Designing a nanobody against a DUF6894 protein

Covering a greasy side chain is usually favorable, while stripping water from a charged one has a price. A binder faces both at once on this target, a DUF6894 domain-containing protein from Hyphomicrobiales, where the site mixes hydrophobic and acidic residues across helix, strand and loop.

The target sequence is: MSIFYLHIRDGELLLADVEGQEFPDVEAAHAEAVRSAREMLAEKVKLGEIVDGQEIEIVDEAGDVVGLVPLKETFRVA

The starting nanobody is: QVQLVESGGGLVQPGGSLRLSCAASGFVLEFFNMNWVRQPPGKGLEWVSDIGYIDGSATYVDSVEGRFTIIRDNDKKMVYLQMTSLKTEDTAVYYCAKDGYSYYRGEFVHEGQGTQVTVSS

Modelled complex:
């Protein structure tokens, strides 16, 4: 189990995940980040907000960015 | 924890070939540019090649273009450097390197312990 931080990046603005969460590996943290990104997209759609270049940055305990989840890539438009 | 483990180096004669391997763990490989860098004896690090994650495009330093090929295999979590037509000036310790994610990143964040390539008759 390791702690990962799921920060929200919007251009130069970073909304930091101060507490983090424990996951068995980076793949589990990535799966949670995808789920969180989809929840954020759903709320933006409800509020009529623009889906822009926002993304979740997955950061490990060493402070390294170890994964990325662009919000727009978690939603498919047919 | 980000880890990169290079292997496949050795002693080879000029004109020979080697394939270097880099086993990657602790990050989602398919979202990062990956690089090979080398350190010739008594000299600093010099960039050799990179491969992008978006379109898989590869670039090379002029002195190795046409002789070296960088390869990414996201399923196996591997990066390779296929080297051919090796020259004595290719002698170096070769490192696999992960780019940092940032607007202002121009430097490599992580590299492995390296693998020695020696090209000598």
């Amino acid at each position: 189990m390791s702690i990962f931080y799921l920060h929200i990046r919007d251009g130069e603005l970073l909304l930091a995940d101060v507490e983090g969460q424990e996951f068995p590996d980076v793949e589990a943290a990535h799966a949670e980040a995808v789920r969180s990104a989809r929840e954020m997209l759903a709320e933006k759609v409800k509020l009529g907000e623009i889906v822009d270049g926002q993304e979740i940055e997955i950061v490990d305990e060493a402070g390294d960015v170890v994964g990325l989840v662009p919000l727009k890539e978690t939603f498919r438009v047919a | 924890q980000v880890q990169l483990v290079e292997s496949g180096g050795g002693l080879v004669q000029p004109g020979g070939s080697l394939r270097l391997s880099c086993a990657a763990s602790g990050f989602v490989l398919e979202f990062f540019n990956m690089n090979w860098v080398r350190q010739p004896p008594g000299k600093g690090l010099e960039w050799v090649s990179d491969i992008g994650y978006i379109d898989g495009s590869a670039t090379y330093v002029d002195s190795v273009e046409g002789r070296f090929t960088i390869i990414r295999d996201n399923d196996k979590k591997m990066v390779y450097l296929q080297m051919t037509s090796l020259k004595t000036e290719d002698t170096a310790v070769y490192y696999c390197a992960k780019d940092g994610y940032s607007y202002y990143r121009g430097e490599f964040v992580h590299e492995g312990q390296g693998t020695q390539v020696t090209v000598s008759s």

Every structure and verdict here comes from computation, with no affinity measured. Numbering runs sequentially along each chain and follows no antibody scheme. Each round alters the parent sequence, meaning the best design so far. At the outset, the nanobody cannot be placed reliably on the target.

What does F31Y do, when the binder's Phe31 has no dependable contacts to go by? Computed binding goes up, and the variant becomes the parent sequence. Tyr31 rests against the target's His30 and Leu68, hydrogen bonding to the histidine and to the leucine's backbone. The added hydroxyl probably helps settle the orientation.

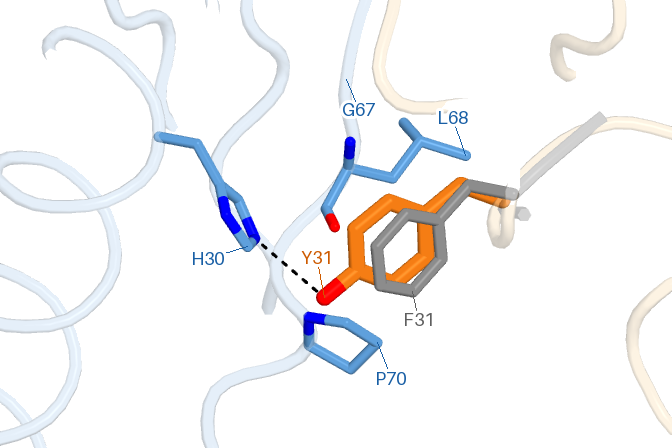
F31Y, with the old side chain gray, the new one orange, and target His30, Gly67, Leu68 and Pro70 blue. In every panel, a dashed line is a polar contact in that particular model; the description keeps to bonds found in a majority of the models.

How about G26E/Y101F, where the binder's Gly26 grazes target Val26 and Val66 and its Tyr101 leans on target Leu68? This is a poorer predicted binder and is dropped. No reliable pose remains, so the new charge and the missing hydroxyl are both suspects.

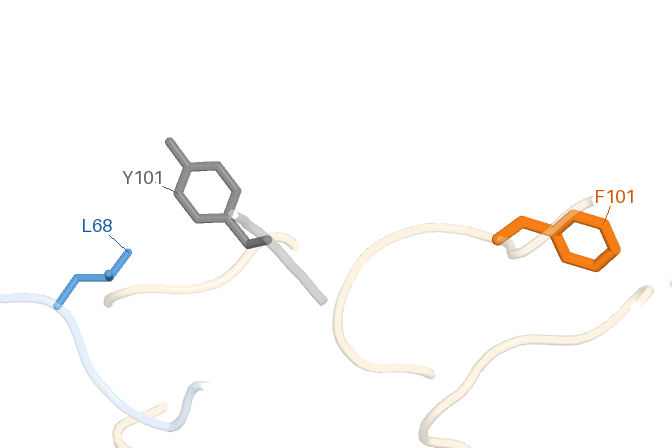
Y101F beside target Leu68, overlaid on the earlier pose.

What follows from G26L/V28N/K98W/Y104Q? The binder's Gly26 skims the site, and its Tyr104 has no regular partner. Its Val28 touches target His30 and Gly67 and pairs backbones with Val66, while its Lys98 hydrogen bonds to target Val65's backbone. Computed binding goes down sharply, and the parent sequence stays. The placement becomes uncertain, plausibly because a hydrophobic contact and the lysine's bond are disturbed together.

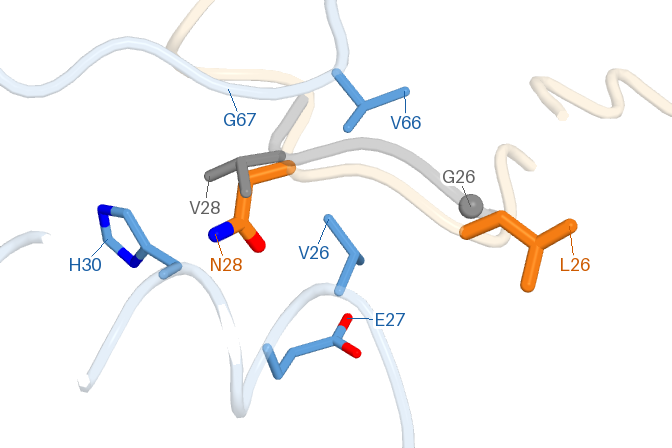
V28N and G26L on the earlier pose, with target Val26, Glu27, His30, Val66 and Gly67.

Does Y53W matter, given that the binder's Tyr53 makes no lasting contact? Predicted binding is about the same, so tyrosine stays. Tryptophan finds no steady partner either, and the binder's Tyr31 loses its bond to the backbone of target Leu68 at no evident cost.

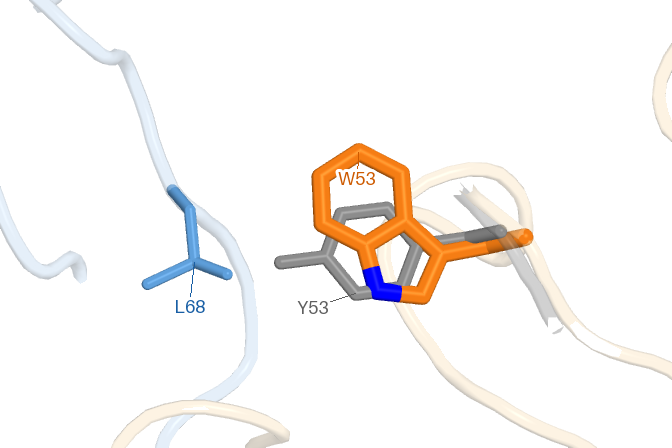
Y53W near target Leu68.

What happens with V28L/Y103H, when the binder's Val28 sits on target His30 and Gly67 and its Tyr103 brushes target Arg9 and Gly11? The pair is predicted to bind better, and both are kept. Leu28 retains valine's contacts and reaches Val26 and Glu27 on the target helix. His103 only grazes target Glu12, and the binder's Tyr31 lets go of target His30. Leucine's longer reach is a likely contributor, though it is not tested alone.

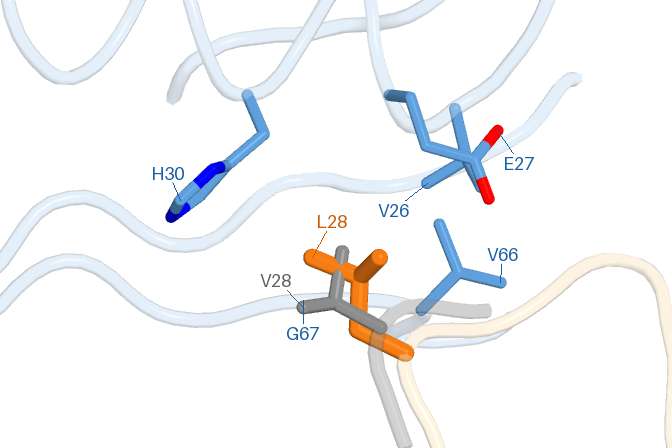
V28L among target Val26, Glu27, His30, Val66 and Gly67.

And F27L/Y53E/S102M? The binder's Phe27 lies against target Val66, its Tyr53 just reaches target Leu68, and its Ser102 is free. Computed binding goes down, and the set is discarded. Leu27 still meets Val66, while Glu53 and Met102 hold nothing. Target Asp64 loses its hydrogen bond and packing with the binder's His110 and now has the binder's Glu111 nearby, probably an unfavorable exchange.

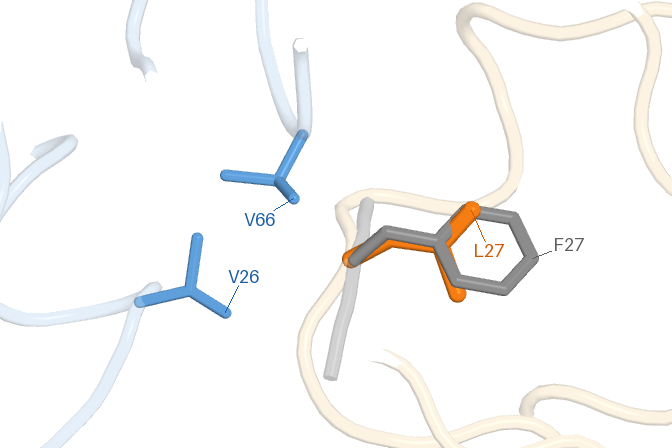
F27L with target Val26 and Val66.

How does L28V/Y31W fare, with the binder's Leu28 spanning the target's helix and strand and its Tyr31 on target Leu68? It is predicted to bind worse and is set aside. Trp31 adds packing on target Pro70 and a bond to Leu68's backbone, but Val28 gives up target Val26 and Glu27. The lost helix contact may outweigh those gains.

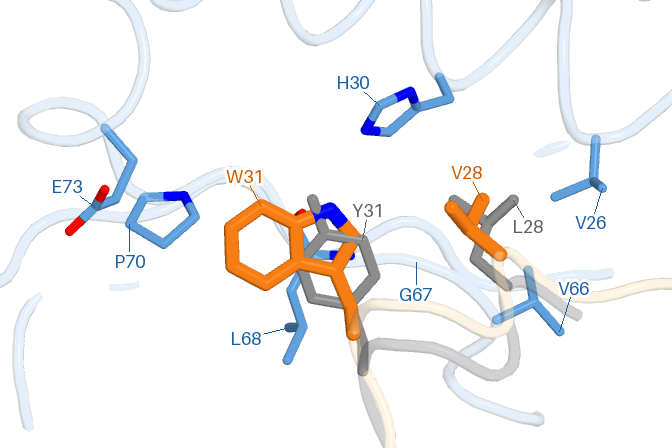
L28V and Y31W with target Val26, His30, Val66, Gly67, Leu68, Pro70 and Glu73.

What comes of G100K/S102P/Y104T/R105P, which replaces binder loop residues that have no stable contacts? The result is a better predicted binder and the new parent sequence. Pro102 settles on target Val65 and Leu68 as the binder's Tyr101 leaves Leu68. Lys100 skims target Val65, and Thr104 and Pro105 remain unengaged. New packing and a loop stiffened by proline could both contribute.

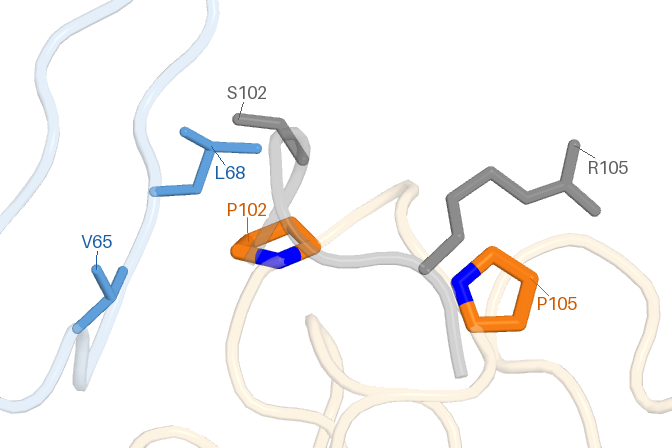
S102P and R105P with target Val65 and Leu68, the old binder overlaid on the new pose.

What about G26D, where the binder's glycine lightly touches target Val26 and Val66? Computed binding holds level, and glycine is retained. Aspartate makes the same glancing contacts, which suggests a position at the rim with room for a small acid.

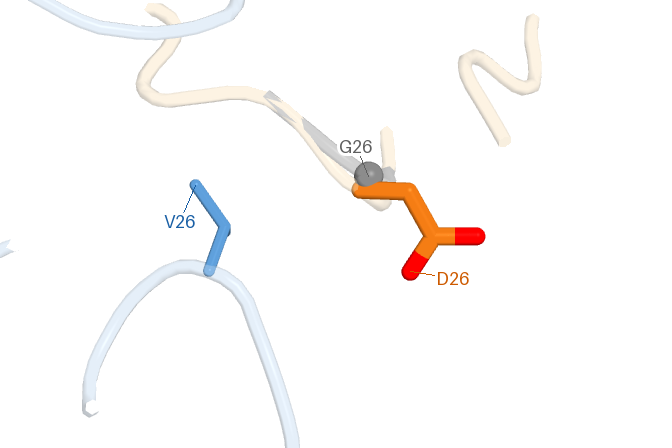
G26D beside target Val26.

Where does F27V/L28M/P102W lead? The binder's Phe27 covers target Val66, its Leu28 meets target Val26, His30 and Gly67, and its Pro102 lies on target Val65 and Leu68. Computed binding goes down, so none is kept. Val27 holds Val66, Met28 adds target Glu27, and the binder's Tyr31 regains its hydrogen bonds, but Trp102 misses Val65. Losing the phenyl ring or proline's rigidity may cost more than the extra contacts return.

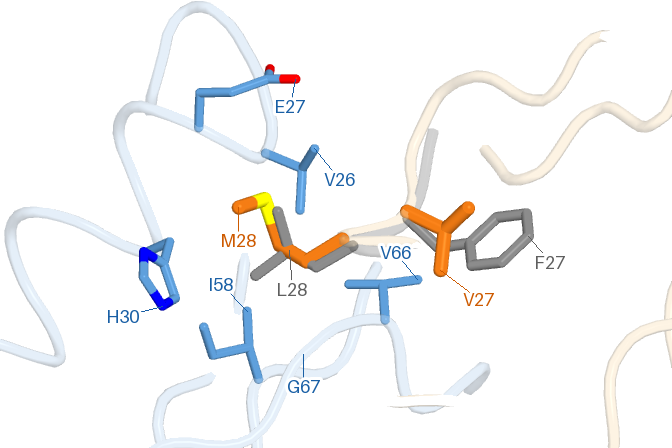
L28M and F27V with target Val26, Glu27, His30, Ile58, Val66 and Gly67.

What is the effect of F32Y/P102M, with the binder's Phe32 lying along target Val65, Val66 and Gly67 and its Pro102 on target Val65 and Leu68? The variant is a far poorer predicted binder and is dropped. It has no trustworthy pose. A hydroxyl may fit badly against the strand, or the loop may loosen without proline.

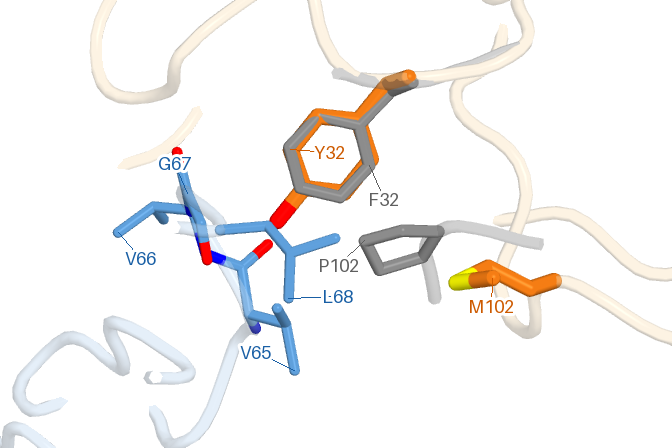
F32Y and P102M on the earlier pose, with target Val65, Val66, Gly67 and Leu68.

How does Y101T/V109D compare, when the binder's Tyr101 now touches target Val65 and its Val109 has no consistent partner? It is predicted to bind better, and both substitutions carry forward. Thr101 keeps Val65, the binder's Pro102 loses it, and the binder's Tyr31 recovers its hydrogen bond to target His30. Asp109 sits near target Asp64, where repulsion would be expected, so the contacts do not readily explain the gain.

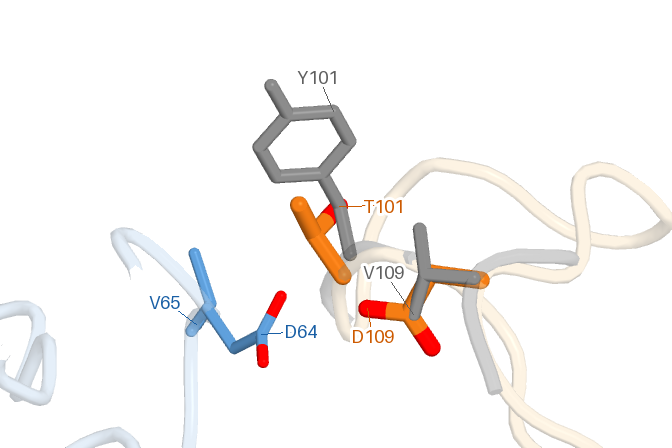
Y101T and V109D with target Asp64 and Val65.

Does I54K/E107D shift anything, given that neither binder residue steadily touches the target? Computed binding is essentially unchanged, and the parent sequence stands. The replacements also stay clear of the target, presumably the reason they matter so little.

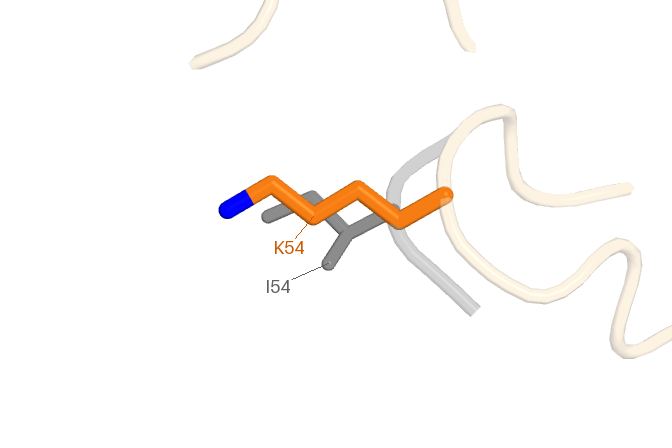
I54K, with no target residue close enough to draw.

What does L28F do, replacing the binder leucine that nestles against target Val26, His30 and Gly67? Computed binding goes down steeply, so leucine stays. Phe28 preserves the backbone bond to target Val66 and touches Glu27 and His30, but loses Val26 and Gly67. The binder's Tyr31 also loses its bond to His30. This lone substitution suggests that a broad, flat ring fits poorly between helix and strand.

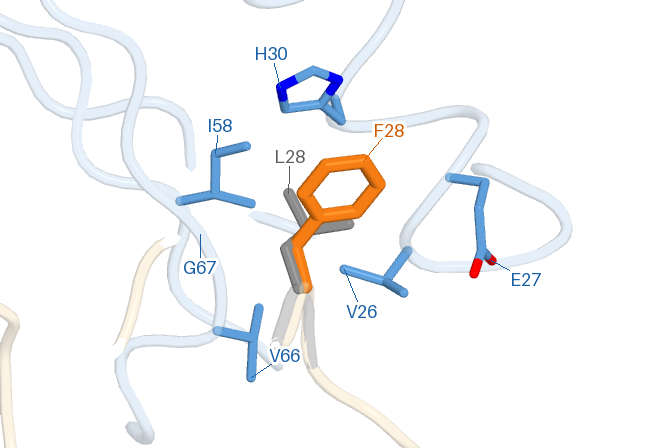
L28F among target Val26, Glu27, His30, Ile58, Val66 and Gly67.

And F32M/H103S? The binder's Phe32 covers target Val65 through Gly67, and its His103 by now packs against and hydrogen bonds to target Glu55. This pair is predicted to bind much worse and is discarded. Met32 touches the same residues as phenylalanine, whereas Ser103 loses hold of the target. That points toward the Glu55 interaction, although flexible methionine may also be a poor stand-in for a ring.

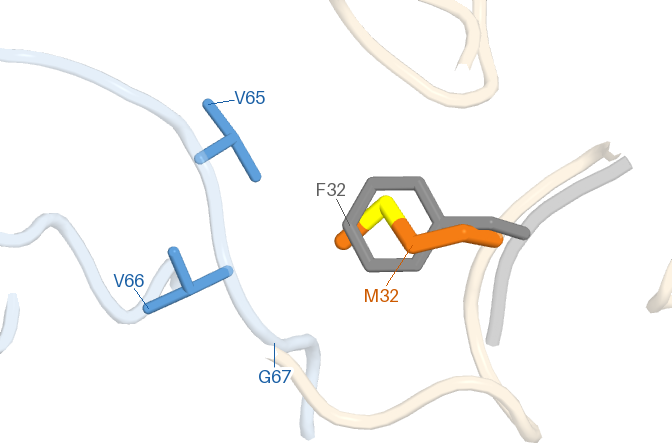
F32M against target Val65, Val66 and Gly67.

What results from L28T/K98R/D109G? The binder's Leu28 bridges the target's helix and strand, its Lys98 bonds to target Val65's backbone, and its Asp109 lies near target Asp64. Computed binding falls a long way, and nothing is kept. The complex can no longer be modelled with confidence. Any relief of repulsion seems to be overwhelmed, perhaps by the shorter, polar threonine or the bulkier arginine.

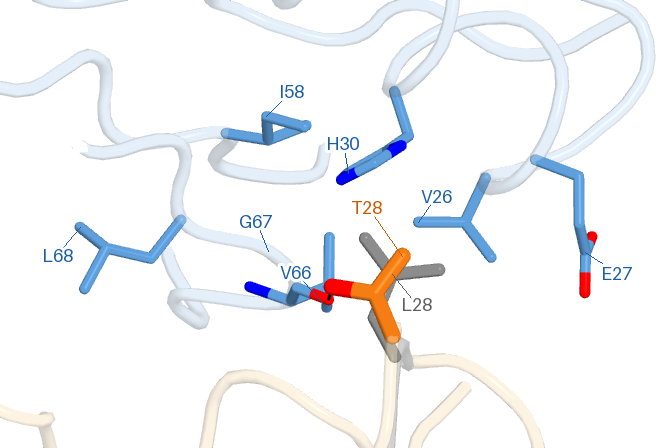
L28T with target Val26, Glu27, His30, Ile58, Val66, Gly67 and Leu68.

How about G52N/Y53W/E107D, where the binder's Tyr53 brushes target Leu68 and the other two lack regular contacts? This is a better predicted binder and becomes the parent sequence. Trp53 now packs against Leu68, Asn52 and Asp107 stay off the target, and the binder's Tyr31 loses its bond to target His30. Y53W alone made no difference in an earlier round, so any benefit from the larger ring probably depends on its companions or on substitutions adopted since.

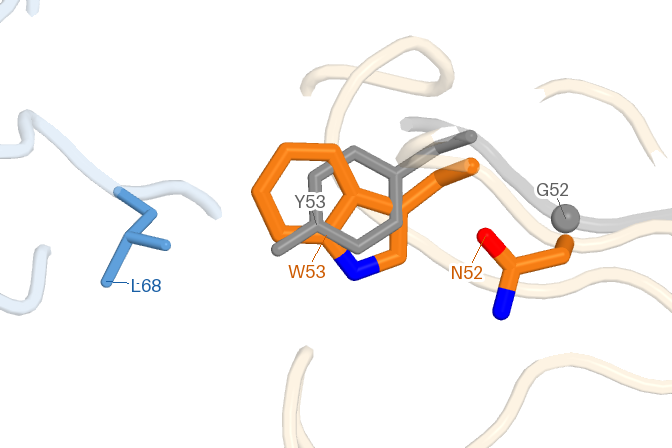
Y53W and G52N with target Leu68.

What happens with L28V/T101Y/P102S/H103Y? The binder's Leu28 touches target Val26, His30 and Gly67, while its Thr101, Pro102 and His103 meet target Val65, Leu68 and Glu55, respectively. It is predicted to bind far worse and is dropped. Tyr101 keeps Val65, but Val28 loses Val26, and Ser102 and Tyr103 disengage. The binder's Trp53 leaves Leu68 too, though its Tyr31 gains packing on His30. The losses probably add up.

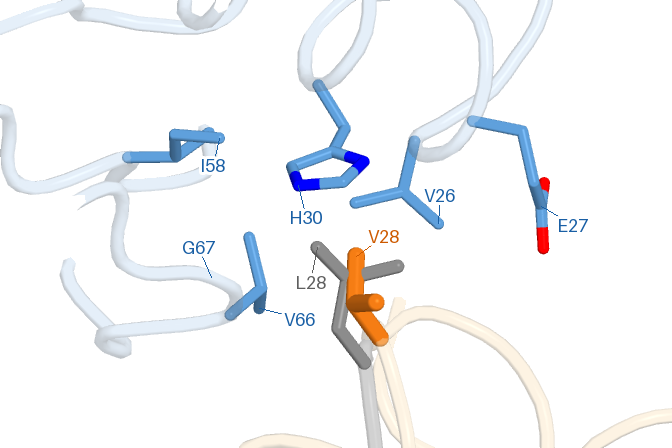
L28V with target Val26, Glu27, His30, Ile58, Val66 and Gly67.

How does Y31L/F32W fare, with the binder's Tyr31 on target Leu68 and its Phe32 along target Val65 through Gly67? It is a much poorer predicted binder, and the parent sequence stands. Leu31 scarcely reaches Leu68, while Trp32 keeps phenylalanine's partners. The binder's Trp53 loses Leu68, and its His103 shifts its packing from target Glu55 to Leu68. Resizing these neighbors appears to unsettle the surrounding interface.

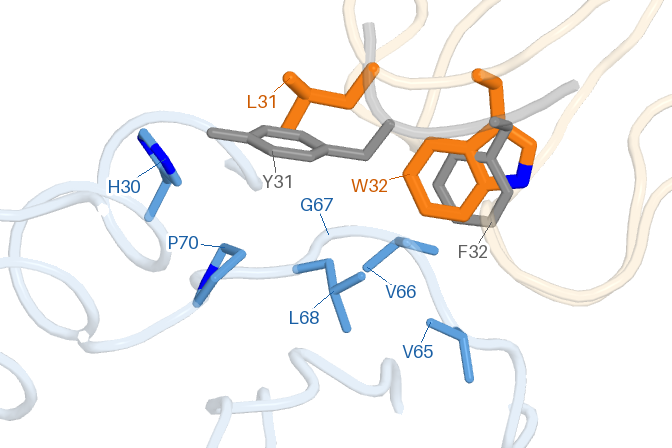
F32W and Y31L with target His30, Val65, Val66, Gly67, Leu68 and Pro70.

The best design overall is the one made by G52N/Y53W/E107D. It has a confidently modelled interface and is predicted to bind far better than the start, from which it differs by V28L/F31Y/G52N/Y53W/G100K/Y101T/S102P/Y103H/Y104T/R105P/E107D/V109D.

Its sequence is: QVQLVESGGGLVQPGGSLRLSCAASGFLLEYFNMNWVRQPPGKGLEWVSDINWIDGSATYVDSVEGRFTIIRDNDKKMVYLQMTSLKTEDTAVYYCAKDKTPHTPGDFDHEGQGTQVTVSS

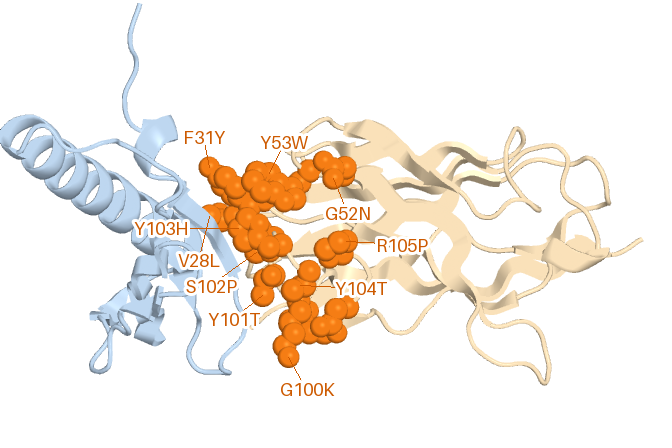
The final complex, with the target pale blue, the binder pale orange, and side chains that differ from the start as orange spheres.

The predictions favor a binder that covers the target's Val65 to Leu68 stretch with closely fitted, largely hydrophobic side chains and hydrogen bonds to its backbone. At binder position 28 they favor leucine, which reaches the target helix while pairing backbones with target Val66. Around it they favor rings: the binder's Phe27 on target Val66, its Phe32 along target Val65 to Gly67, and its Tyr31, Trp53 and Pro102 around target Leu68. The binder's small Thr101 suffices against target Val65.

The favored polar contacts join binder Lys98 to target Val65's backbone, binder His103 to target Glu55, and binder His110 to target Asp64. The binder's Asp109 is tolerated near that same acid, but is not shown to help by itself.

The clearest thing to avoid is phenylalanine at binder position 28. Predicted binding also falls in every variant that replaces the binder's Phe27, Tyr31, Phe32, Lys98, Pro102 or His103, although those substitutions come in groups and cannot be blamed individually. At this site, the predictions appear to reward side chains of fitting size and shape more than extra bulk.